# Antibody Fv variants against an HMA domain-containing protein

The target is an HMA domain-containing protein from Candidatus Lambdaproteobacteria.

Target sequence: MKNATLKVEKMKCGGCTSKVEGIAKEFGLAEAKASFETGLLELGFEGDPDLNQLAQKITQAGYPAQLG

Starting Fv, with each chain numbered sequentially: VH: QVQLVQSGGEVKKPGASVKVSCKASGYISTIDVISWVRQAPGQGLEWMGWIVFHLGTTNYEQKFQGRVTMTTDTSTGTAYMELRSLTSDDTAVYYCARKKHDFGAKYDIEGFDVWGQGTTVTVSS VL: DIQLTQSPDSLAVSLGERATINCKSSQSLLYEFYNKDYLAWYQQKPGQPPKLLIYWASDRYSGVPDRFSGSGSGTDFTLTISSLQAEDVAVYYCQQLYSPPYTFGGGTKVDIK

The predicted pose of the binder on its target:
Amino acid sequence: MKNATLKVEKMKCGGCTSKVEGIAKEFGLAEAKASFETGLLELGFEGDPDLNQLAQKITQAGYPAQLG
Amino acid sequence: QVQLVQSGGEVKKPGASVKVSCKASGYISTIDVISWVRQAPGQGLEWMGWIVFHLGTTNYEQKFQGRVTMTTDTSTGTAYMELRSLTSDDTAVYYCARKKHDFGAKYDIEGFDVWGQGTTVTVSS
Amino acid sequence: DIQLTQSPDSLAVSLGERATINCKSSQSLLYEFYNKDYLAWYQQKPGQPPKLLIYWASDRYSGVPDRFSGSGSGTDFTLTISSLQAEDVAVYYCQQLYSPPYTFGGGTKVDIK
């Protein structure tokens, strides 16, 4: 299991983190855990998913994201 | 196991400031969140704000904006809450409390699992 | 801001009987992807800090006796003490962690009848 962290802005509540985690799971990641307190999205996966593309999808949903 | 040990009680006059310390003994993660909660005599619990321990980012409840400052000293493992322009309505026990972020867990514990013993602040003329 | 309304304000229950405390939220606390709610329950005895009992509405915190249970979803939540013991005399608070400010309910005082 490989891990990575994204910095994700503008998450304000459980609704925001739920949406961000949902995008990561639909992208195919095994694990995704977001915190609006820390502004971090913790990811678990196998292989080499395109995390920059994931960050773009999260950003397009209104939550500016980048590899941390 | 983490313990939070707070500074001793204080008596202040209206218009003064108070700074309460909260020292973590044991391990506290860089992304753990320290909240400050107060309780006026005979009253319920009032959340004041949080600070993410090593990130230093804060979120303050609106009624305290402009009067409260929360900081940390990472070298000593200590969080601080300063409340300015005190009035008698600020007489309360002030608690620090930890919300843990567990990177390896499927779900974080969504609650304050460790509390300091409380610091009584009395504001009287 | 999310408001939490606890009921009743106080109750008296005979030893060994069931105590039921309600908490109503002004908006849903449901985390839909996991079907779990951002609701915690605390016990506070005189002169002590609050102690976490329940998180995610129904998950019992480590070391909490199994006579304490949480239930409910969305906006309506319940803390149940299935068989009240003398050491359960305290004030109980619900808290939401769905969004800041992390508001508490007004508290429910539980006494022995």

All structures and binding outcomes here come from computational prediction, not from measurement.

## 1. VH H101Q, A105S and D108G with VL Y98Q

This variant was predicted to bind far worse than the starting design, which remained the baseline. VH Asp108, in CDR-H3, had formed a salt bridge with target Lys33, and glycine removed it. VH Ser105 lost alanine's backbone hydrogen bond to the same lysine. In CDR-L3, VL Gln98 kept the backbone bond to target Gly14 but lacked tyrosine's packing against Cys13 and Gly14 and its bond to Gly15. New hydrogen bonds from VH Gln101 to target Ser35 and Glu37 apparently did not compensate, although no single change could be blamed.

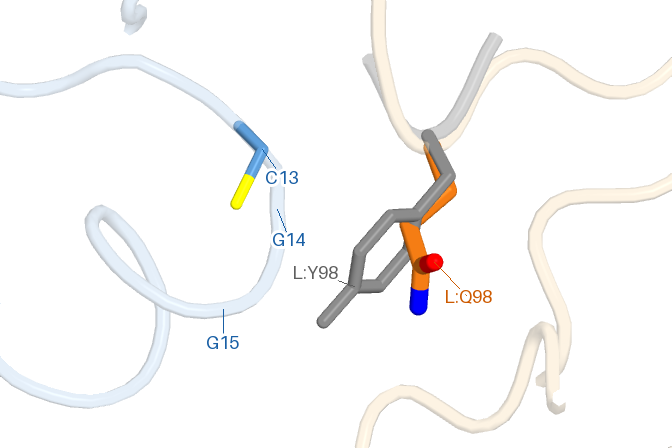
VL Y98Q near target Cys13, Gly14 and Gly15, with the old side chain in gray, the new one in orange and target residues in blue. The close-ups each come from a single predicted structure, whose polar contacts are dashed; the text follows the consensus of the predictions, so the two can differ.

## 2. VH F53W

The change was predicted to be neutral, and the baseline stayed. Neither ring at this CDR-H2 position touched the target consistently, so the extra bulk probably had little to act on.

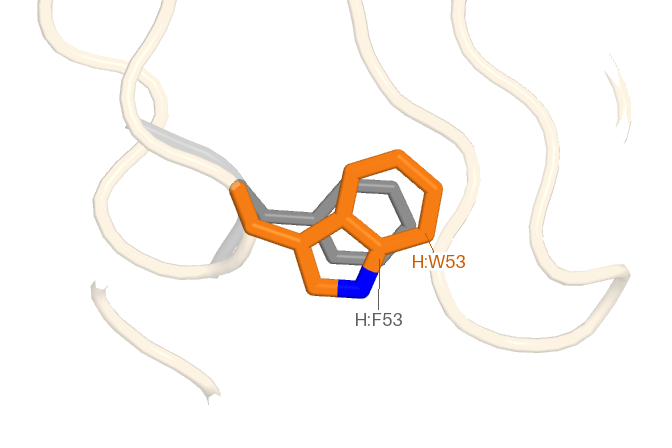
VH F53W, with no target residue near enough to draw.

## 3. VL Y31D

The model made this variant much less likely to bind, and it was dropped. VL Tyr31, in CDR-L1, had lain against Gly14, Thr17 and Ser18 of the target helix, hydrogen-bonding to the backbone of Thr17 and Ser18 and to Glu21. Aspartate managed only a hydrogen bond to Ser18. Glycine leaves a helix surface open for a flat ring to cover, and the short carboxylate probably could supply neither that cover nor tyrosine's reach.

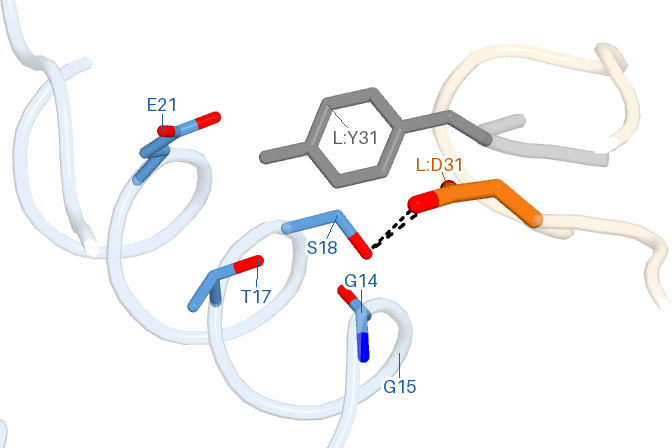
VL Y31D beside target Gly14, Gly15, Thr17, Ser18 and Glu21.

## 4. VL Y31D and S99A

The pair underperformed the baseline by a wide margin in silico and was not kept. VL Asp31 again bonded only to target Ser18, while VL Ala99, in CDR-L3, rested against target Cys13 as serine had. Since Y31D alone had a similar effect, losing the tyrosine was the likely cause.

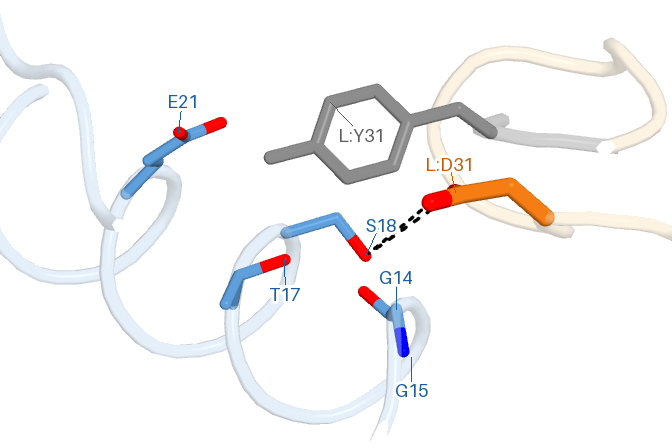
VL Y31D with target Gly14, Gly15, Thr17, Ser18 and Glu21.

## 5. VL P100R

This change was predicted to weaken binding, so proline stayed. VL Pro100, in CDR-L3, had sat against Phe36 in a target loop, whereas arginine found no lasting partner. Proline offers an aromatic ring a compact nonpolar surface and also stiffens its own loop. A long, flexible, charged side chain may have given up both benefits.

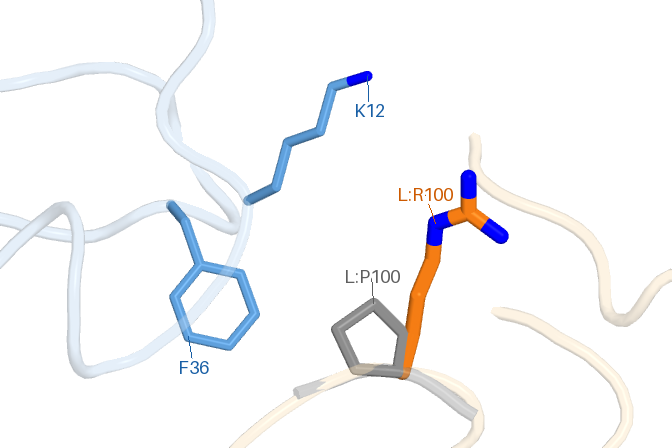
VL P100R near target Lys12 and Phe36.

## 6. VH D108Q with VL Y31D

Together these were predicted to be strongly deleterious, leaving the baseline unchanged. Uncharged VH Gln108 only grazed target Lys33, where aspartate had made a salt bridge, and the backbone bond from VH Asp102 to that lysine also disappeared. VL Asp31 reached target Ser18 but put its negative charge near Glu21. Because Y31D was so costly alone, the contribution of D108Q remained unclear.

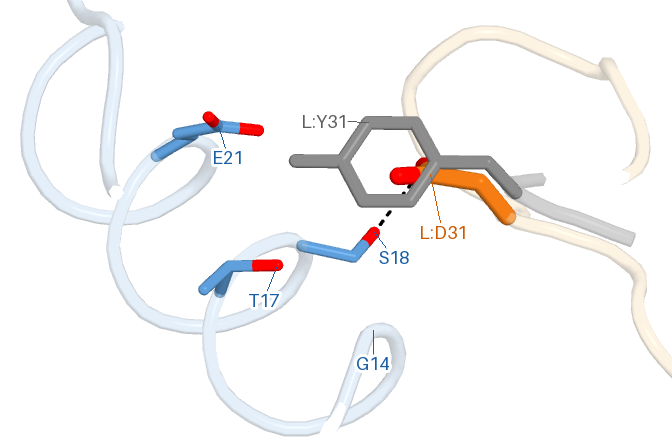
VL Y31D among target Gly14, Thr17, Ser18 and Glu21.

## 7. VH D102V

This variant was predicted to bind better and became the baseline. The CDR-H3 residue hydrogen-bonded to target Lys33 through its backbone both before and after, so the contacts did not explain the gain. Valine may have favored a suitable loop shape, or shedding a charge may have helped near a target strand region that carries Glu31 and Glu42.

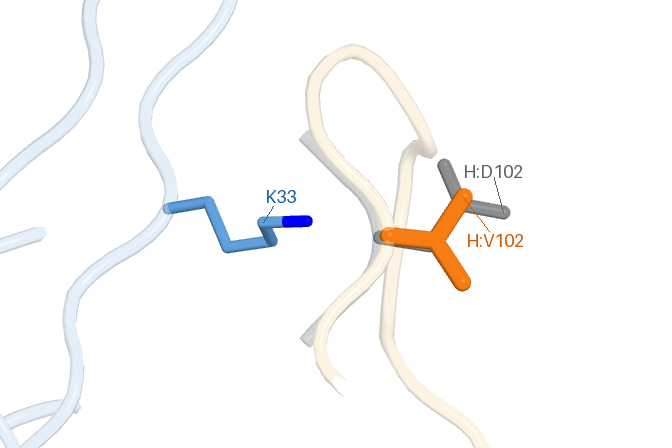
VH D102V next to target Lys33.

## 8. VL Y31A and Y38F

By the model, this variant was less likely to bind than the new baseline, and it was set aside. VL Ala31 merely brushed target Ser18, giving up tyrosine's packing and hydrogen bonds along the helix. VL Phe38, also in CDR-L1, sat more closely against target Gly14 than its predecessor. The changes were not separated, but the result suggested that removing the ring at VL 31 was costly even without adding a charge.

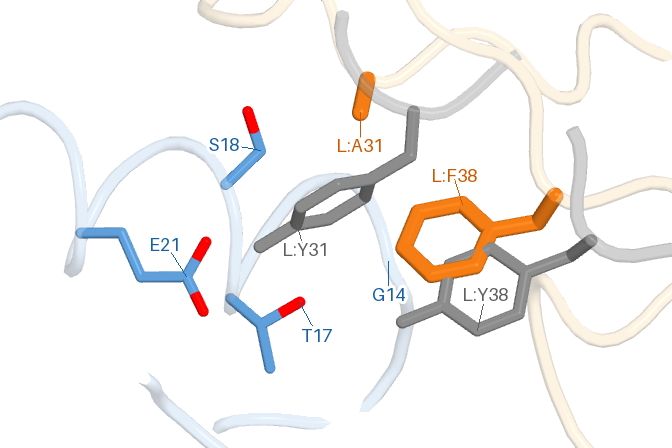
VL Y31A and Y38F with target Gly14, Thr17, Ser18 and Glu21.

## 9. VH V33E and T57K

These changes were predicted to weaken binding severely and were discarded. VH Val33, in CDR-H1, had pressed against target Glu37, and VH Thr57, in CDR-H2, had lightly touched it. The variant could not be placed reliably on the target, so its contacts were unknown. Repulsion between VH Glu33 and target Glu37 was plausible, but the lysine may also have contributed.

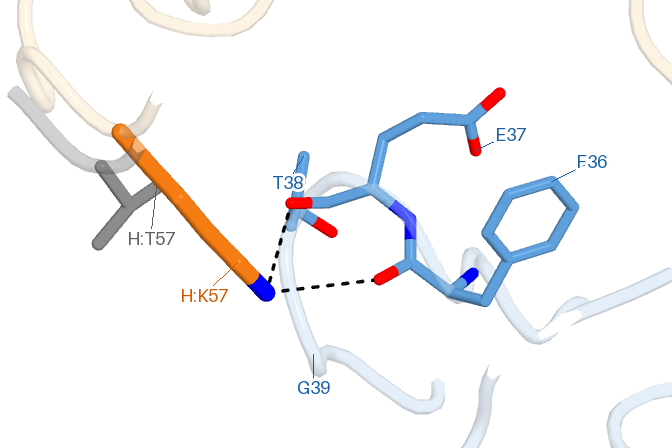
VH T57K near target Phe36, Glu37, Thr38 and Gly39.

## 10. VH L55I with VL Y31F, Y98W and P100E

The combination greatly underperformed in silico, and the baseline held. In the baseline, VH Leu55 of CDR-H2 contacted target Thr38, VL Tyr31 and Tyr98 lined the helix, and VL Pro100 met Phe36. No trustworthy binding arrangement emerged for the variant. Phenylalanine lacks tyrosine's hydrogen-bonding hydroxyl, and glutamate is a poor partner for an aromatic face, but the responsible changes could not be identified.

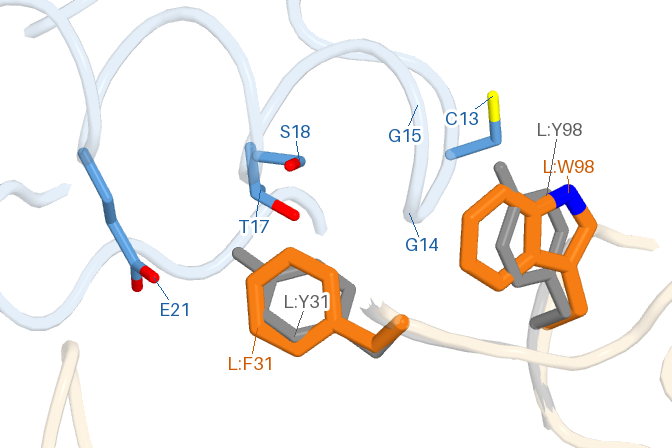
VL Y31F and Y98W, with the variant overlaid on the earlier design's pose, beside target Cys13, Gly14, Gly15, Thr17, Ser18 and Glu21.

## 11. VH T30D with VL Y31D

Predicted binding was far worse, and neither change was retained. VH position 30, in CDR-H1, stayed clear of the target with either residue. VL Asp31 once more held only target Ser18, and nearby VL Phe33 lost contact with target Glu21 and Lys25. The loss probably arose mainly along the helix.

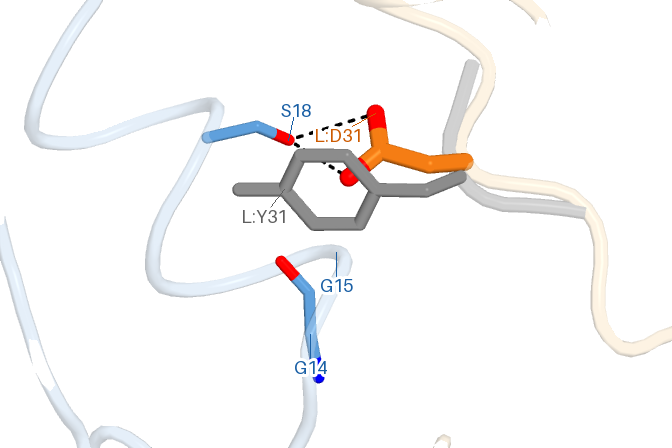
VL Y31D, with the old binder overlaid on the new pose, near target Gly14, Gly15 and Ser18.

## 12. VH T57N with VL S99A

This pair was predicted to be beneficial and joined D102V in the baseline. Where VH Thr57 had only skimmed target Glu37, asparagine hydrogen-bonded to the backbone of Glu37 and Thr38. Its amide reaches farther than threonine's hydroxyl and suits the exposed peptide groups of a loop. VL Ala99 made only slight contacts, with target Cys13 and Phe36. The asparagine was the more plausible source of the gain, though it was never tested alone.

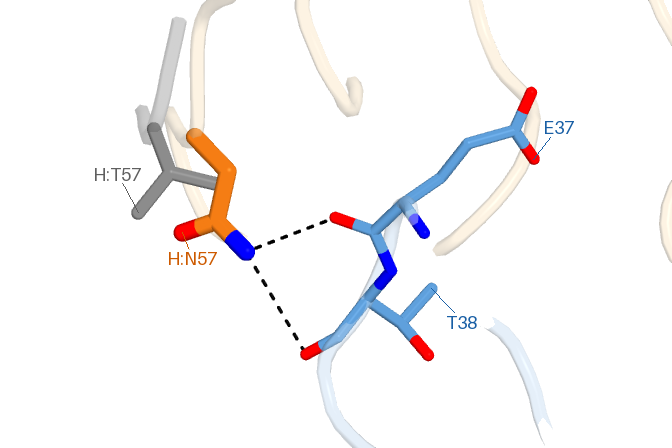
VH T57N beside target Glu37 and Thr38.

## 13. VL Y31D

On the updated baseline, this change was again predicted to weaken binding and was rejected. Aspartate replaced tyrosine's broad helix contact with a hydrogen bond to target Ser18, and its charge lay close to Glu21. VL Tyr34 and Tyr38 picked up packing against target Glu21 and Gly14, respectively, but apparently could not stand in for Tyr31.

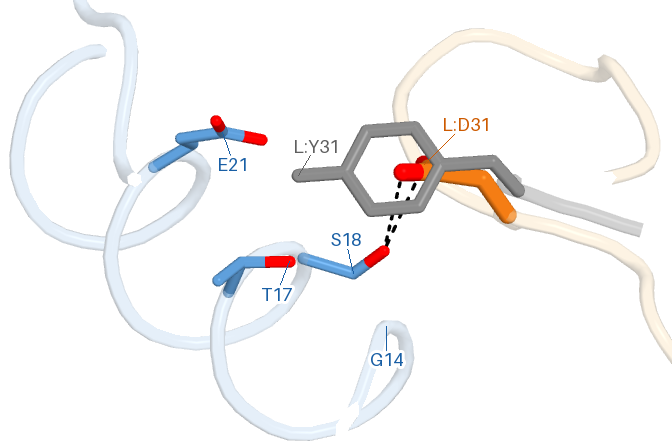
VL Y31D against target Gly14, Thr17, Ser18 and Glu21.

## 14. VH V33T and F103Y

The variant underperformed in silico, so the baseline stood. VH Thr33 kept its contact with target Glu37 and added a hydrogen bond. In CDR-H3, however, VH Phe103 had rested against Asn3 and Glu42 on the target's strands, and tyrosine retained only a glancing contact with Glu42. VL Tyr31 also lost hydrogen bonds to target Thr17 and Ser18. These losses may have outweighed the new bond, though either change could have caused them.

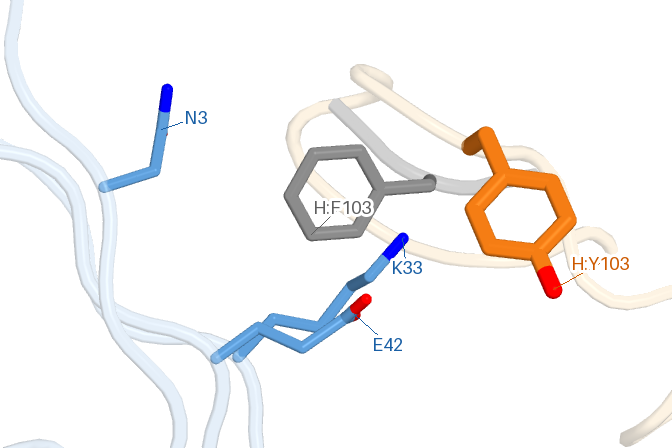
VH F103Y near target Asn3, Lys33 and Glu42.

## 15. VH H101F

This single change was predicted to be strongly deleterious, and histidine was kept. In the baseline, VH His101 of CDR-H3 hydrogen-bonded to target Glu42. Phenylalanine leaned against target Lys33 instead. Its ring has no hydrogen-bond donor, so it probably left the carboxylate poorly satisfied, a cost that nonpolar contact did not repay.

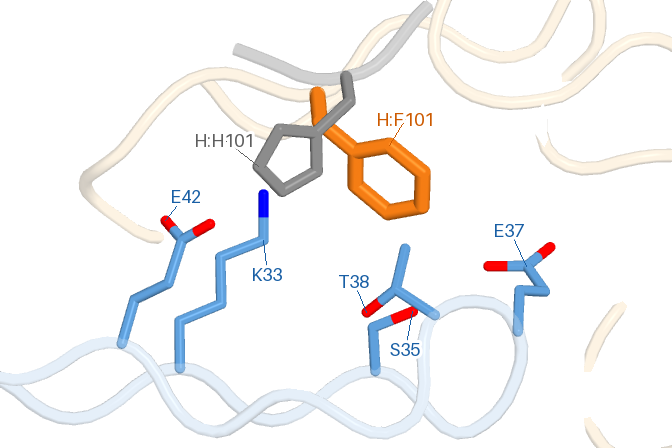
VH H101F among target Lys33, Ser35, Glu37, Thr38 and Glu42.

## 16. VH I31L, V33D and F103W with VL Y102F

The model rated this variant far less likely to bind, and it went no further. VH Asp33 placed a negative charge beside target Glu37, as did the unchanged VH Glu110. Meanwhile VL Phe102, in CDR-L3, stayed against target Phe36 but lost tyrosine's hydrogen bond to Glu37. VH Trp103 contacted target Glu42 but not Asn3, and VH Leu31, in CDR-H1, added Leu40 to its contact with Thr38. The more hostile environment around Glu37 was a likely cause and would also fit the V33E variant, although neither isolated position 33.

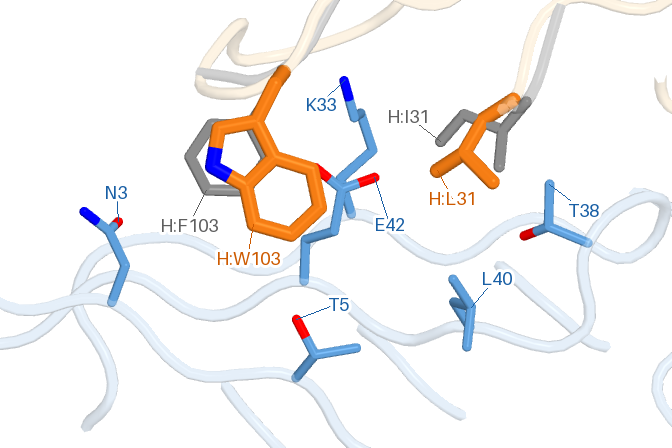
VH F103W and I31L with target Asn3, Thr5, Lys33, Thr38, Leu40 and Glu42.

## 17. VH I31K and A105I with VL Y61F and Y98W

This set was predicted to strengthen binding and became the baseline. VH Lys31 preserved isoleucine's contact with target Thr38 and added a salt bridge to Glu42, a natural role for a long chain with a positive tip. VL Trp98 kept the backbone bond to target Gly14 and spread across Cys13, Gly14 and Gly15, though it lost the hydrogen bond to Gly15. VH Phe103 gained contact with target Glu31, Lys33 and Leu43.

VH Ile105 gave up the backbone bond to target Lys33, and VL position 61, in CDR-L2, remained away from the target. The salt bridge and larger ring were plausible contributors, but neither was isolated. Y98W had also appeared in variant 10, so it did not guarantee a gain.

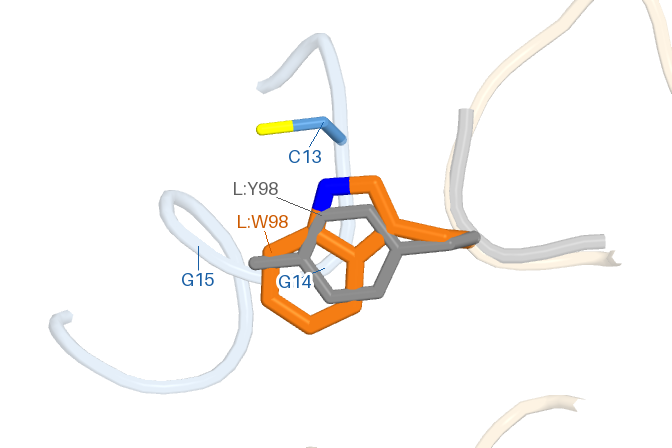
VL Y98W beside target Cys13, Gly14 and Gly15.

## What the predictions favor for this target

The best design was variant 17, carrying VH I31K, T57N, D102V and A105I with VL Y61F, Y98W and S99A. It had a confidently modelled interface and was predicted to bind far better than the start.

Final Fv: VH: QVQLVQSGGEVKKPGASVKVSCKASGYISTKDVISWVRQAPGQGLEWMGWIVFHLGNTNYEQKFQGRVTMTTDTSTGTAYMELRSLTSDDTAVYYCARKKHVFGIKYDIEGFDVWGQGTTVTVSS VL: DIQLTQSPDSLAVSLGERATINCKSSQSLLYEFYNKDYLAWYQQKPGQPPKLLIYWASDRFSGVPDRFSGSGSGTDFTLTISSLQAEDVAVYYCQQLWAPPYTFGGGTKVDIK

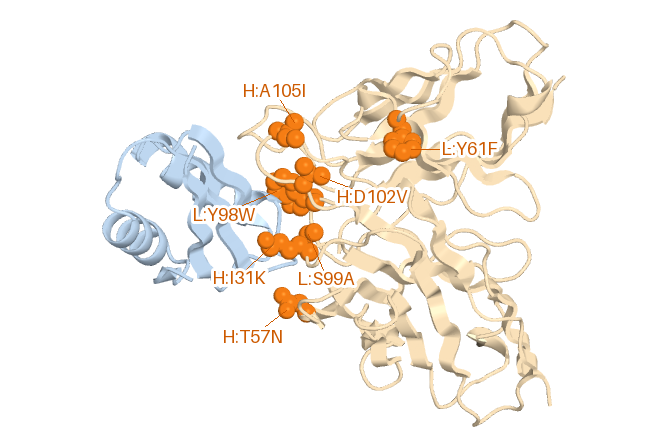
The final complex, with the target in pale blue, the binder in pale orange and side chains that differ from the start as orange spheres.

Along the target helix, the predictions favored aromatic side chains from VL. The clearest case was VL Tyr31, covering target Gly14, Thr17 and Ser18 and bonding to Glu21. VL Phe33 continued along the helix, and tyrosine or tryptophan at VL 98 covered its start.

At the target's Phe36 to Thr38 loop, they favored nonpolar packing combined with hydrogen-bond donors. VL Pro100 and Tyr102 met Phe36, while VH Val33, Trp50 and Leu55 lined Glu37 and Thr38. Target Glu37 was paired with VH Lys99 and the hydroxyl of VL Tyr102, and VH Asn57 bonded to the loop's backbone.

On the target's strands, they favored complementary polar groups: VH His101 and Lys31 for Glu42, and VH Asp108 for Lys33. Phenylalanine at VH 103 supplied packing, and valine was preferred to aspartate at VH 102.

The changes to avoid, on these predictions, were short or acidic residues at VL 31, phenylalanine at VH 101 and arginine at VL 100. Acids at VH 33 and loss of the charge at VH 108 also looked unfavorable, though that evidence came only from combined changes.